A proline on a loop of the target, a CoA-binding protein from Actinomycetota, sat at the heart of this binding site. An 82-residue minibinder touched it from both of its contact helices, helix 1 and helix 5.

Target sequence: MESLKDKNKTIALVGASNDPTKYGNKILLNLKSKGFNVVPINNKEEEIDGSPSYRSVTDIKDCPSIINFVVPPNIGIEITKDLVEKGYDNFWYQPGAESEEISNYLKEQGKNYIDDQCIMVVAK

Starting binder: SLLEAAQLLQRFMREEFRRRGNRISKEQIVALIDEFARREPELGRRYPDFFARLKEEISRNRDTYTLQEFSNILFSLAIDLQ

Here is the predicted structure of the unmutated complex.
């Protein structure tokens, strides 16, 4: 995927957090330390780790090349459906964020997704 | 890498949760971690502290887990120890 080769492309991280004990914080910091452009998506925070946080992927100026999910699958499915209806693509579910409900929906909608790999392993 | 080992363990656990149900006991998880380490002896040799620490975290955090809850602990620990 071109997106991980070009660090100027936007990665939207759905479930980013300021809490250093949370997976969403650890992913954000890992990707930022590697030079990726990561935009945090969180509906409660205005800023995460010095970056502006957005309530929804739809609020980002640039179309993200990857939408990375680290929320529980029961929350992720609702966000996924909304974004698919709005024409988004290139979904990536972290270990534990995936479900058969999500993957079956995305297959039905003809969308590109990854749900069996951790982005921190792939992103160099 | 430790993240790669965590990814392999998570894939193993995903299959086990699918067979056993949505929520399984901490005792079952600890036993499955031991089974994974037995099947992957190179990883067990390379990362013995990781597997020991993971079992401790699993034992003290909750009595039962979903895959998502387990996966969060697994990857949080892998990041911290790498």
């Amino acid at each position: 995927m071109e997106s991980l080769k070009d660090k100027n492309k936007t990665i939207a991280l759905v479930g980013a957090s300021n809490d250093p004990t949370k997976y969403g914080n650890k992913i954000l910091l890992n990707l930022k330390s590697k030079g990726f452009n990561v935009v945090p998506i969180n509906n409660k925070e205005e800023e995460i780790d010095g970056s502006p946080s957005y309530r929804s992927v739809t609020d980002i100026k640039d179309c993200p090349s990857i939408i990375n999910f680290v929320v529980p699958p029961n929350i992720g499915i609702e966000i996924t459906k909304d974004l698919v209806e709005k024409g988004y693509d290139n979904f990536w579910y972290q270990p534990g964020a995936e479900s058969e409900e999500i993957s079956n929906y995305l297959k039905e909608q003809g969308k590109n997704y990854i749900d069996d790999q951790c982005i921190m392993v792939v992103a160099k | 890498s430790l993240l790669e080992a965590a990814q392999l363990l998570q894939r193993f656990m995903r299959e086990e949760f699918r067979r056993r149900g949505n929520r399984i006991s901490k005792e079952q998880i600890v036993a499955l971690i031991d089974e994974f380490a037995r099947r992957e002896p190179e990883l067990g040799r390379r990362y013995p502290d990781f597997f020991a620490r993971l079992k401790e975290e699993i034992s003290r955090n909750r009595d039962t887990y979903t895959l998502q809850e387990f996966s969060n602990i697994l990857f949080s620990l892998a990041i911290d120890l790498q």

All structures and binding outcomes here were predicted by computer, and none was measured. Each variant made one replacement in the current lead, the best design up to that point.

## Q10→V

The binder's Q10, on helix 1, rested against that proline, the target's P95. The prediction for Q10→V: probably a neutral change, so the starting design remained the lead. Valine still touched P95, which may have been enough to match glutamine. Elsewhere, binder L67 picked up target G96, while binder Q68 let go of target P73.

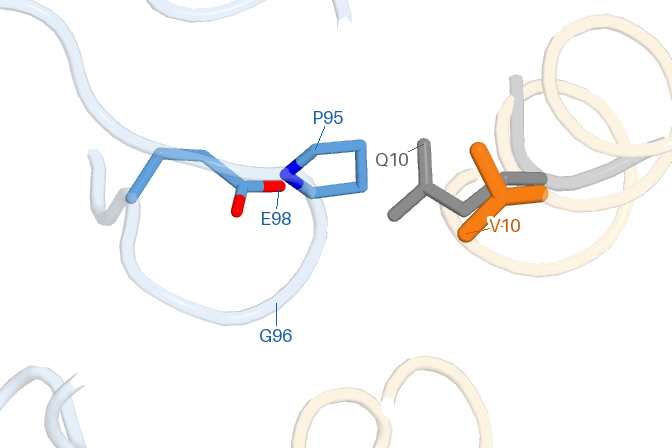
Q10→V near target P95, G96 and E98, with the old side chain in gray, the new one in orange and target residues in blue. These views use one predicted model apiece and draw its polar contacts as dashes; the text counts only contacts that most of the models share.

## S71→N

On helix 5, the binder's S71 only grazed target P95 and G96. Compared with the current lead, S71→N was predicted to reduce affinity sharply. Asparagine settled against P95, but binder R14 stopped packing against target E98. The larger side chain may have crowded a spot where the helix ran close to the target.

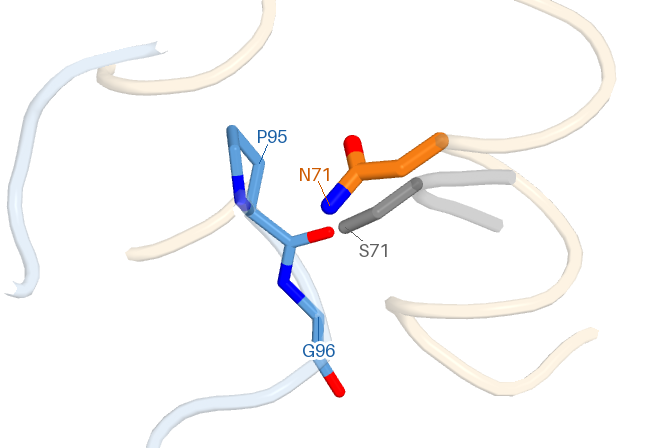
S71→N beside target P95 and G96.

## D80→E

Further along helix 5, binder D80 formed a salt bridge with K26, on a target helix. In the D80→E variant, the binder's modelled hold was weaker. Glutamate kept the negative charge but found no lasting contact, suggesting that the bridge depended on aspartate's shorter reach.

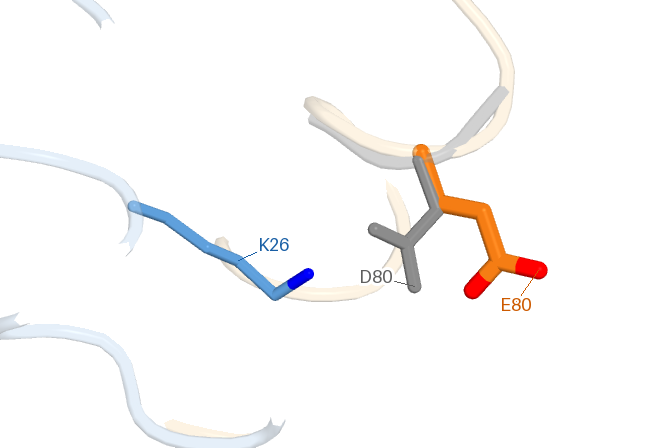
D80→E with target K26.

## Q7→K

Binder Q7, on helix 1, lay against target Q117 and hydrogen-bonded to the backbone of target C118. With Q7→K, the interaction was predicted to be strongly disfavoured. The variant could not be placed reliably, so no contacts explain the loss. Lysine may have been a poor substitute for a neutral amide that can both donate and accept hydrogen bonds.

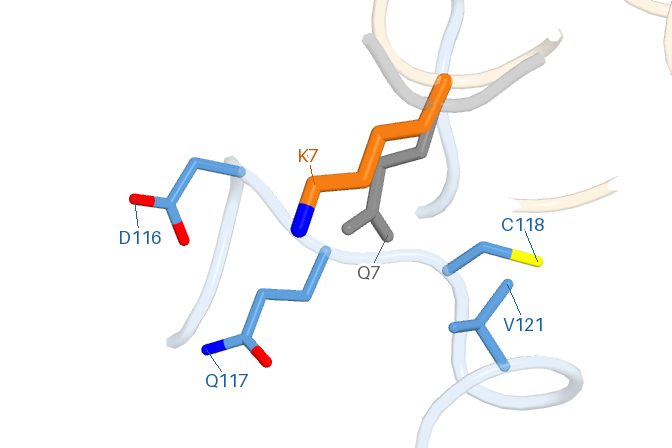
Q7→K near target D116, Q117, C118 and V121.

## Q7→Y

Tyrosine next replaced the same glutamine beside target Q117 and C118. Given Q7→Y, the binder was expected to bind worse. The ring met target P95, D116 and Q117, and the hydrogen bond moved to the D116 backbone. However, binder R11 and R14 lost their bonds to the target backbone at D116 and D115, and binder F75 lost touch with C118. The bulky ring seems to have gained its contacts at its neighbours' expense.

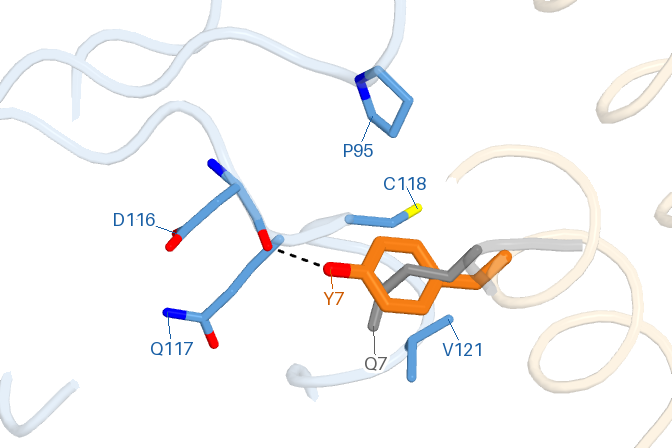
Q7→Y among target P95, D116, Q117 and C118.

## S76→Y

The binder's S76, on helix 5, sat against target K26. Introduced into the binder, S76→Y gave a computed affinity that was badly compromised. Tyrosine kept K26 and also reached target T21, so the contacts alone do not account for the drop. Perhaps there was too little room for a ring.

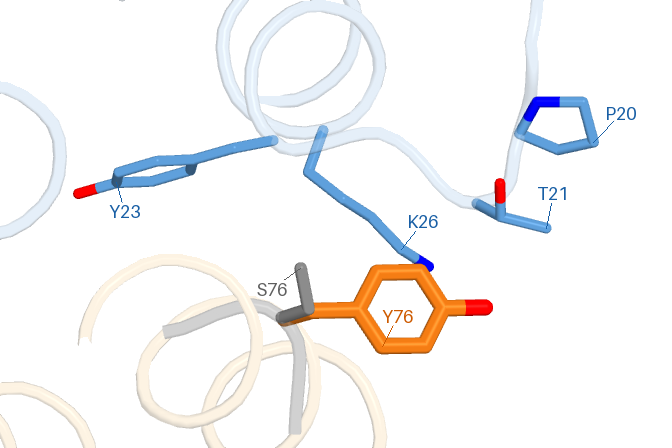
S76→Y near target T21, Y23 and K26.

## I79→F

Binder I79, on helix 5, nestled against target Y23, K26 and M120. The prediction for I79→F: probably a much better binder, and it became the current lead. Phenylalanine kept K26 and M120 while trading Y23 for target N30. Its flat ring may have suited the methionine and the lysine's hydrocarbon stem, though this small shift in contacts hardly explains so large a gain.

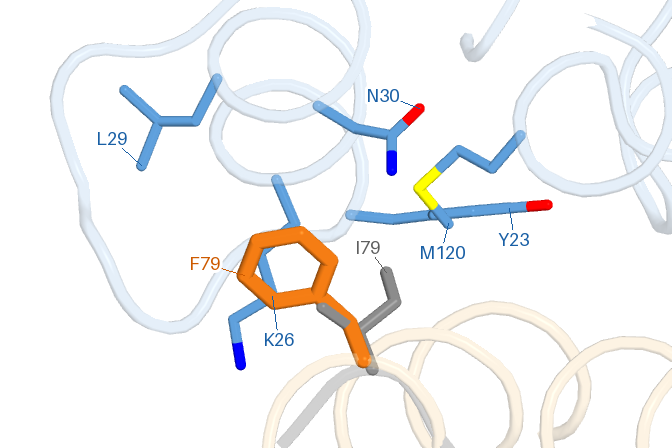
I79→F among target Y23, K26, N30 and M120.

## F75→W

A helical turn away, binder F75 lay among target Y23, P95 and C118. Against the new lead, F75→W was predicted to lower affinity. Tryptophan held those partners and added target V121, but binder N72 came away from Y23. This largely nonpolar patch probably fitted the smaller ring more comfortably.

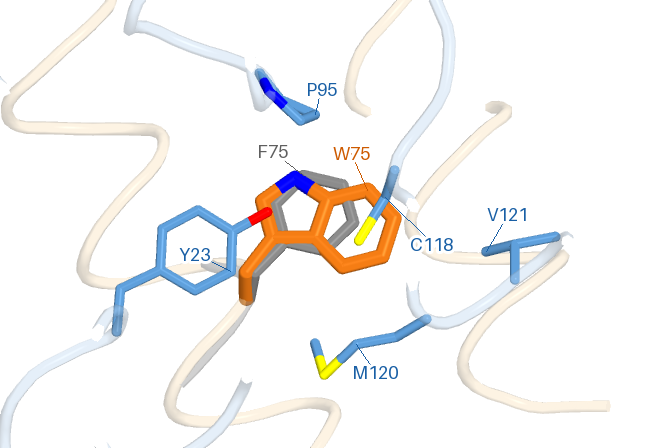
F75→W with target Y23, P95, C118 and V121.

## F79→T

The current lead's F79 touched target K26, N30 and M120. In the F79→T variant, the predicted hold on the target was about the same, and phenylalanine stayed. Threonine touched only K26, and the backbone of binder S76 lost a hydrogen bond to that lysine. The contacts do not explain why these losses cost so little.

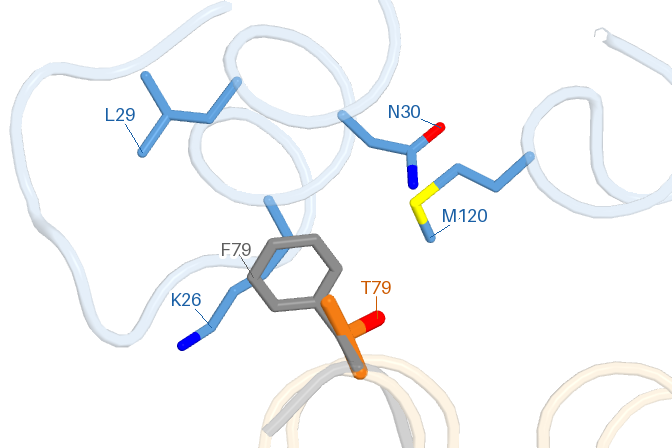
F79→T near target K26, N30 and M120.

## F79→L

Leucine then took the place of binder F79 against target K26, N30 and M120. Under F79→L, the modelled interaction was heavily disfavoured. Leucine kept K26 and M120 but missed N30, and binder S71 slipped off target P95. Threonine had also missed N30 without penalty, so neither that contact nor size nor hydrophobicity alone explains this position.

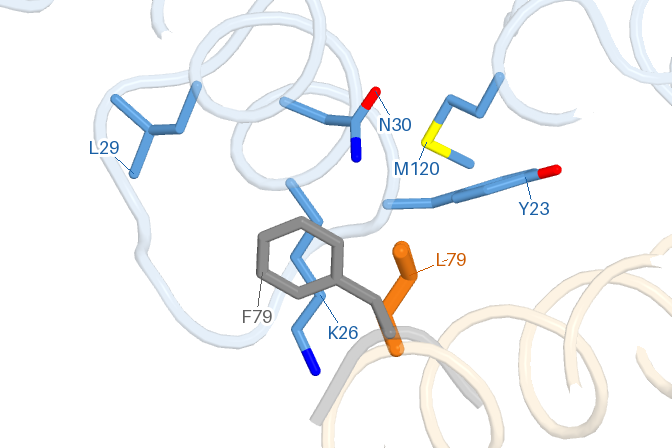
F79→L near target Y23, K26, N30 and M120.

## R18→K

Binder R18, on helix 1, merely brushed target E100. Given R18→K, the design was expected to bind about as well, and the lead kept arginine. Lysine made the same glancing contact, as might be expected of a swap that preserved charge at the rim of the interface.

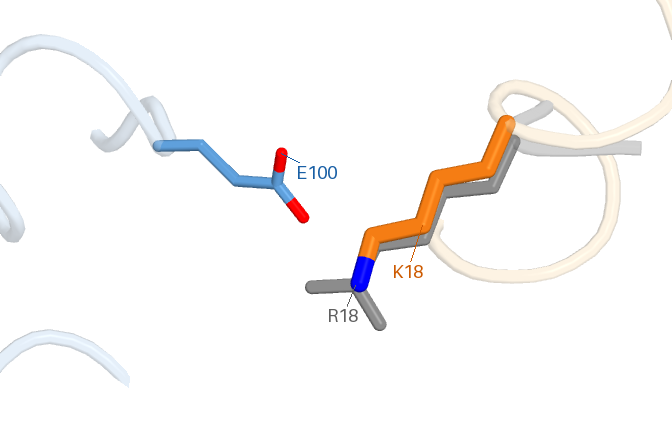
R18→K beside target E100.

## Q10→F

The binder's Q10 still leaned on target P95. Introducing Q10→F left the computed affinity essentially conserved, and the lead did not change. The ring touched both P95 and target E98, while binder R14 stopped packing against E98. The gain and loss may simply have cancelled.

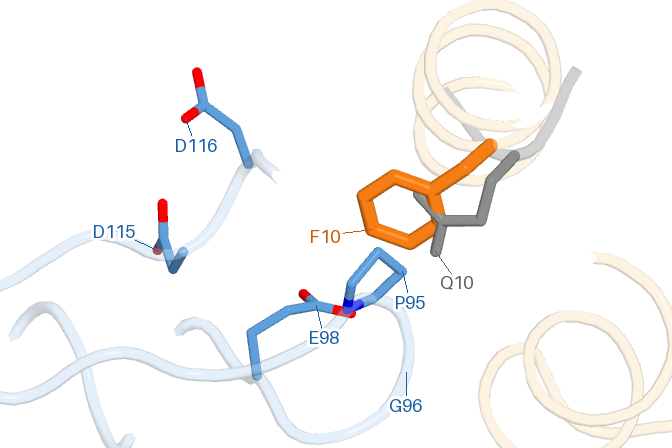
Q10→F near target P95, E98, D115 and D116.

## Q68→V

Early in helix 5, binder Q68 lay across target P72, P73 and G96. The prediction for Q68→V: probably a worse binder. Valine retained P72 and G96 but lost P73, suggesting that it was too short to cover this surface.

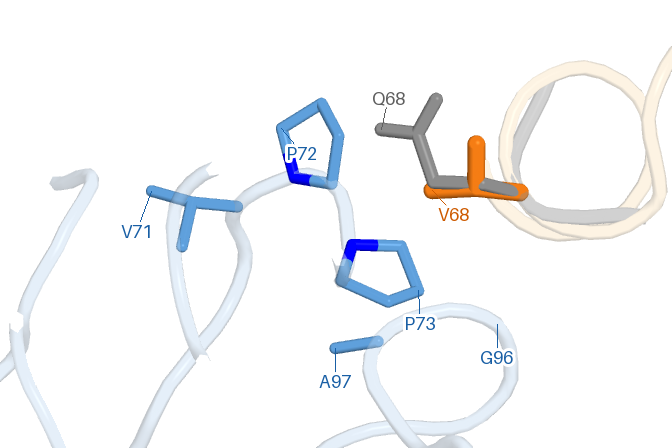
Q68→V with target P72, P73 and G96.

## D80→W

Binder D80 remained paired with target K26 in a salt bridge. Relative to the current lead, D80→W was predicted to cut affinity severely. No trustworthy bound arrangement emerged. Tryptophan cannot form a salt bridge, and together with the glutamate result, this suggested that both charge and size mattered here.

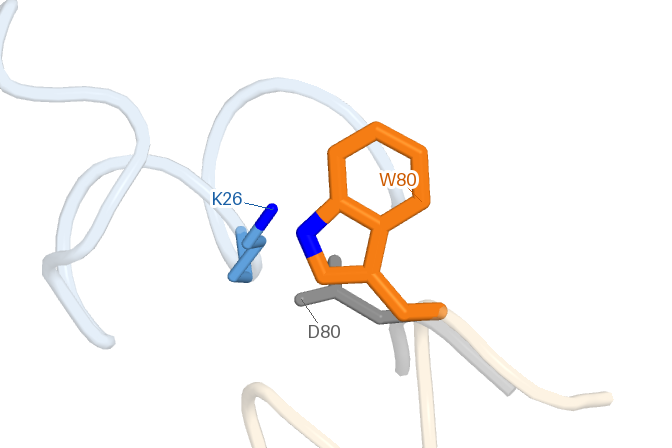
D80→W with target K26.

## Q68→Y

Tyrosine next replaced binder Q68, the glutamine spanning target P72, P73 and G96. In the Q68→Y variant, the binder's predicted hold was stronger, and the replacement joined F79 in the current lead. Tyrosine kept the old partners, spread onto target V70, V71 and A97, and hydrogen-bonded to the V70 backbone, although binder S71 lost contact with target P95. Aromatic rings often pack well on proline and glycine, so broader coverage and a polar anchor plausibly supplied what valine could not.

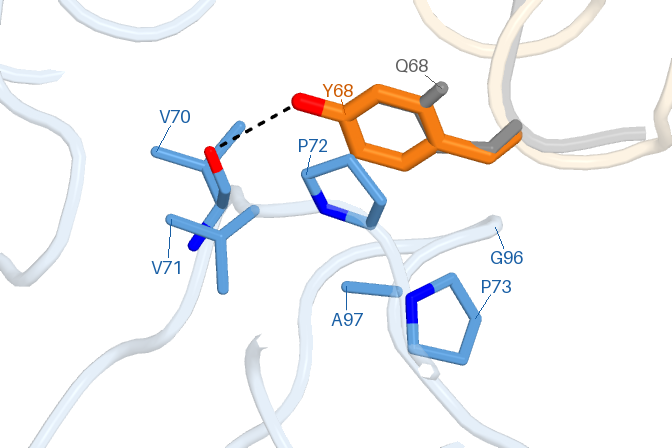
Q68→Y among target V70, V71, P72, P73, G96 and A97.

## Q10→Y

Back on helix 1, binder Q10 had target P95 as its partner. With Q10→Y, the interaction was predicted to be favoured, and this variant became the current lead. Tyrosine packed against target P95, E98 and D116 and formed hydrogen bonds to E98 and the backbone of target D115. Binder S71 also regained P95. Since valine and phenylalanine had been neutral here, the hydroxyl probably made the difference, though both were tested in earlier leads.

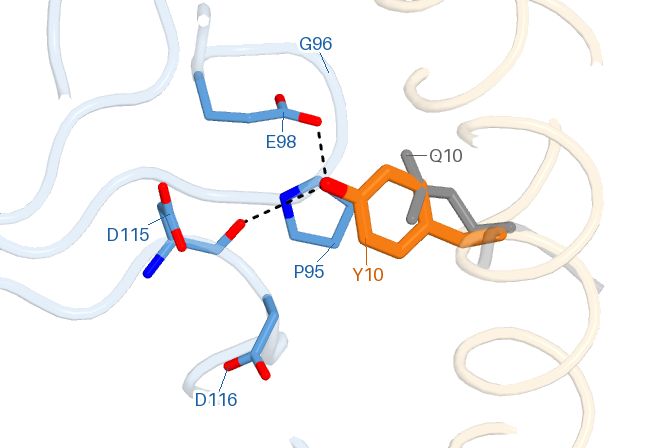
Q10→Y near target P95, E98, D115 and D116.

## Q82→R

Q82, in the loop at the binder's C-terminus, had no stable contact with the target. Given Q82→R, the binder was expected to bind much as before, so glutamine stayed. Arginine found no regular partner either, presumably because this position lay outside the interface.

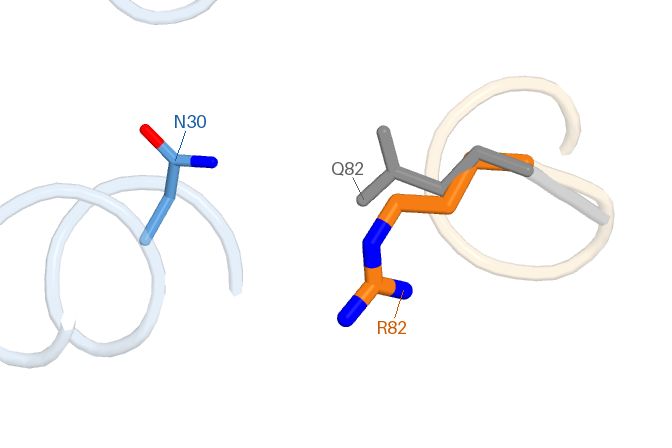
Q82→R with target N30.

## The resulting design

The best design overall carried Q10→Y + Q68→Y + I79→F. It was predicted to bind far better than the starting binder, and its interface was modelled with confidence.

Final binder: SLLEAAQLLYRFMREEFRRRGNRISKEQIVALIDEFARREPELGRRYPDFFARLKEEISRNRDTYTLYEFSNILFSLAFDLQ

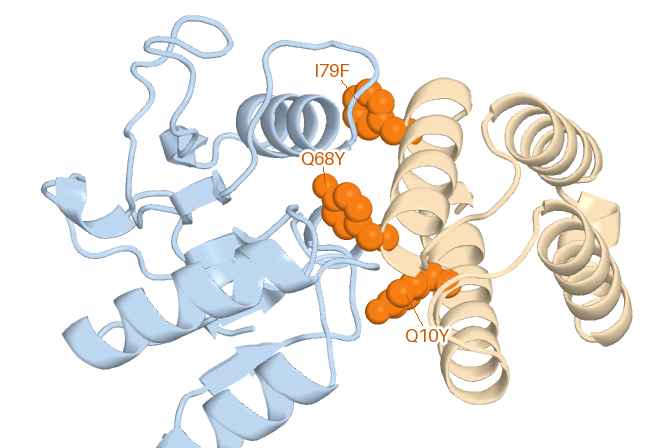
The whole final complex, with the target in pale blue, the binder in pale orange and the side chains from Q10→Y + Q68→Y + I79→F as orange spheres.

## What this target wants

The predictions favoured tyrosine at binder positions 10 and 68, where a ring could lie against a target proline while the residue hydrogen-bonded to nearby backbone. On helix 1, they also favoured keeping Q7, which joined R11 and R14 in bonding to the target backbone between D115 and C118.

On helix 5, the preferred binder residues were F75 for the patch around target Y23, P95 and C118, small serines at 71 and 76, and D80 for the salt bridge to target K26. Binder position 79 did well with phenylalanine and about as well with threonine, but far worse with isoleucine or leucine, for reasons the contacts left unclear.

The predictions argued against lysine or tyrosine at binder position 7, valine at 68, and the larger side chains tried at 71, 75, 76 and 80. Extra contacts alone were a poor guide, since several replacements touched more of the target and still lowered the predicted affinity.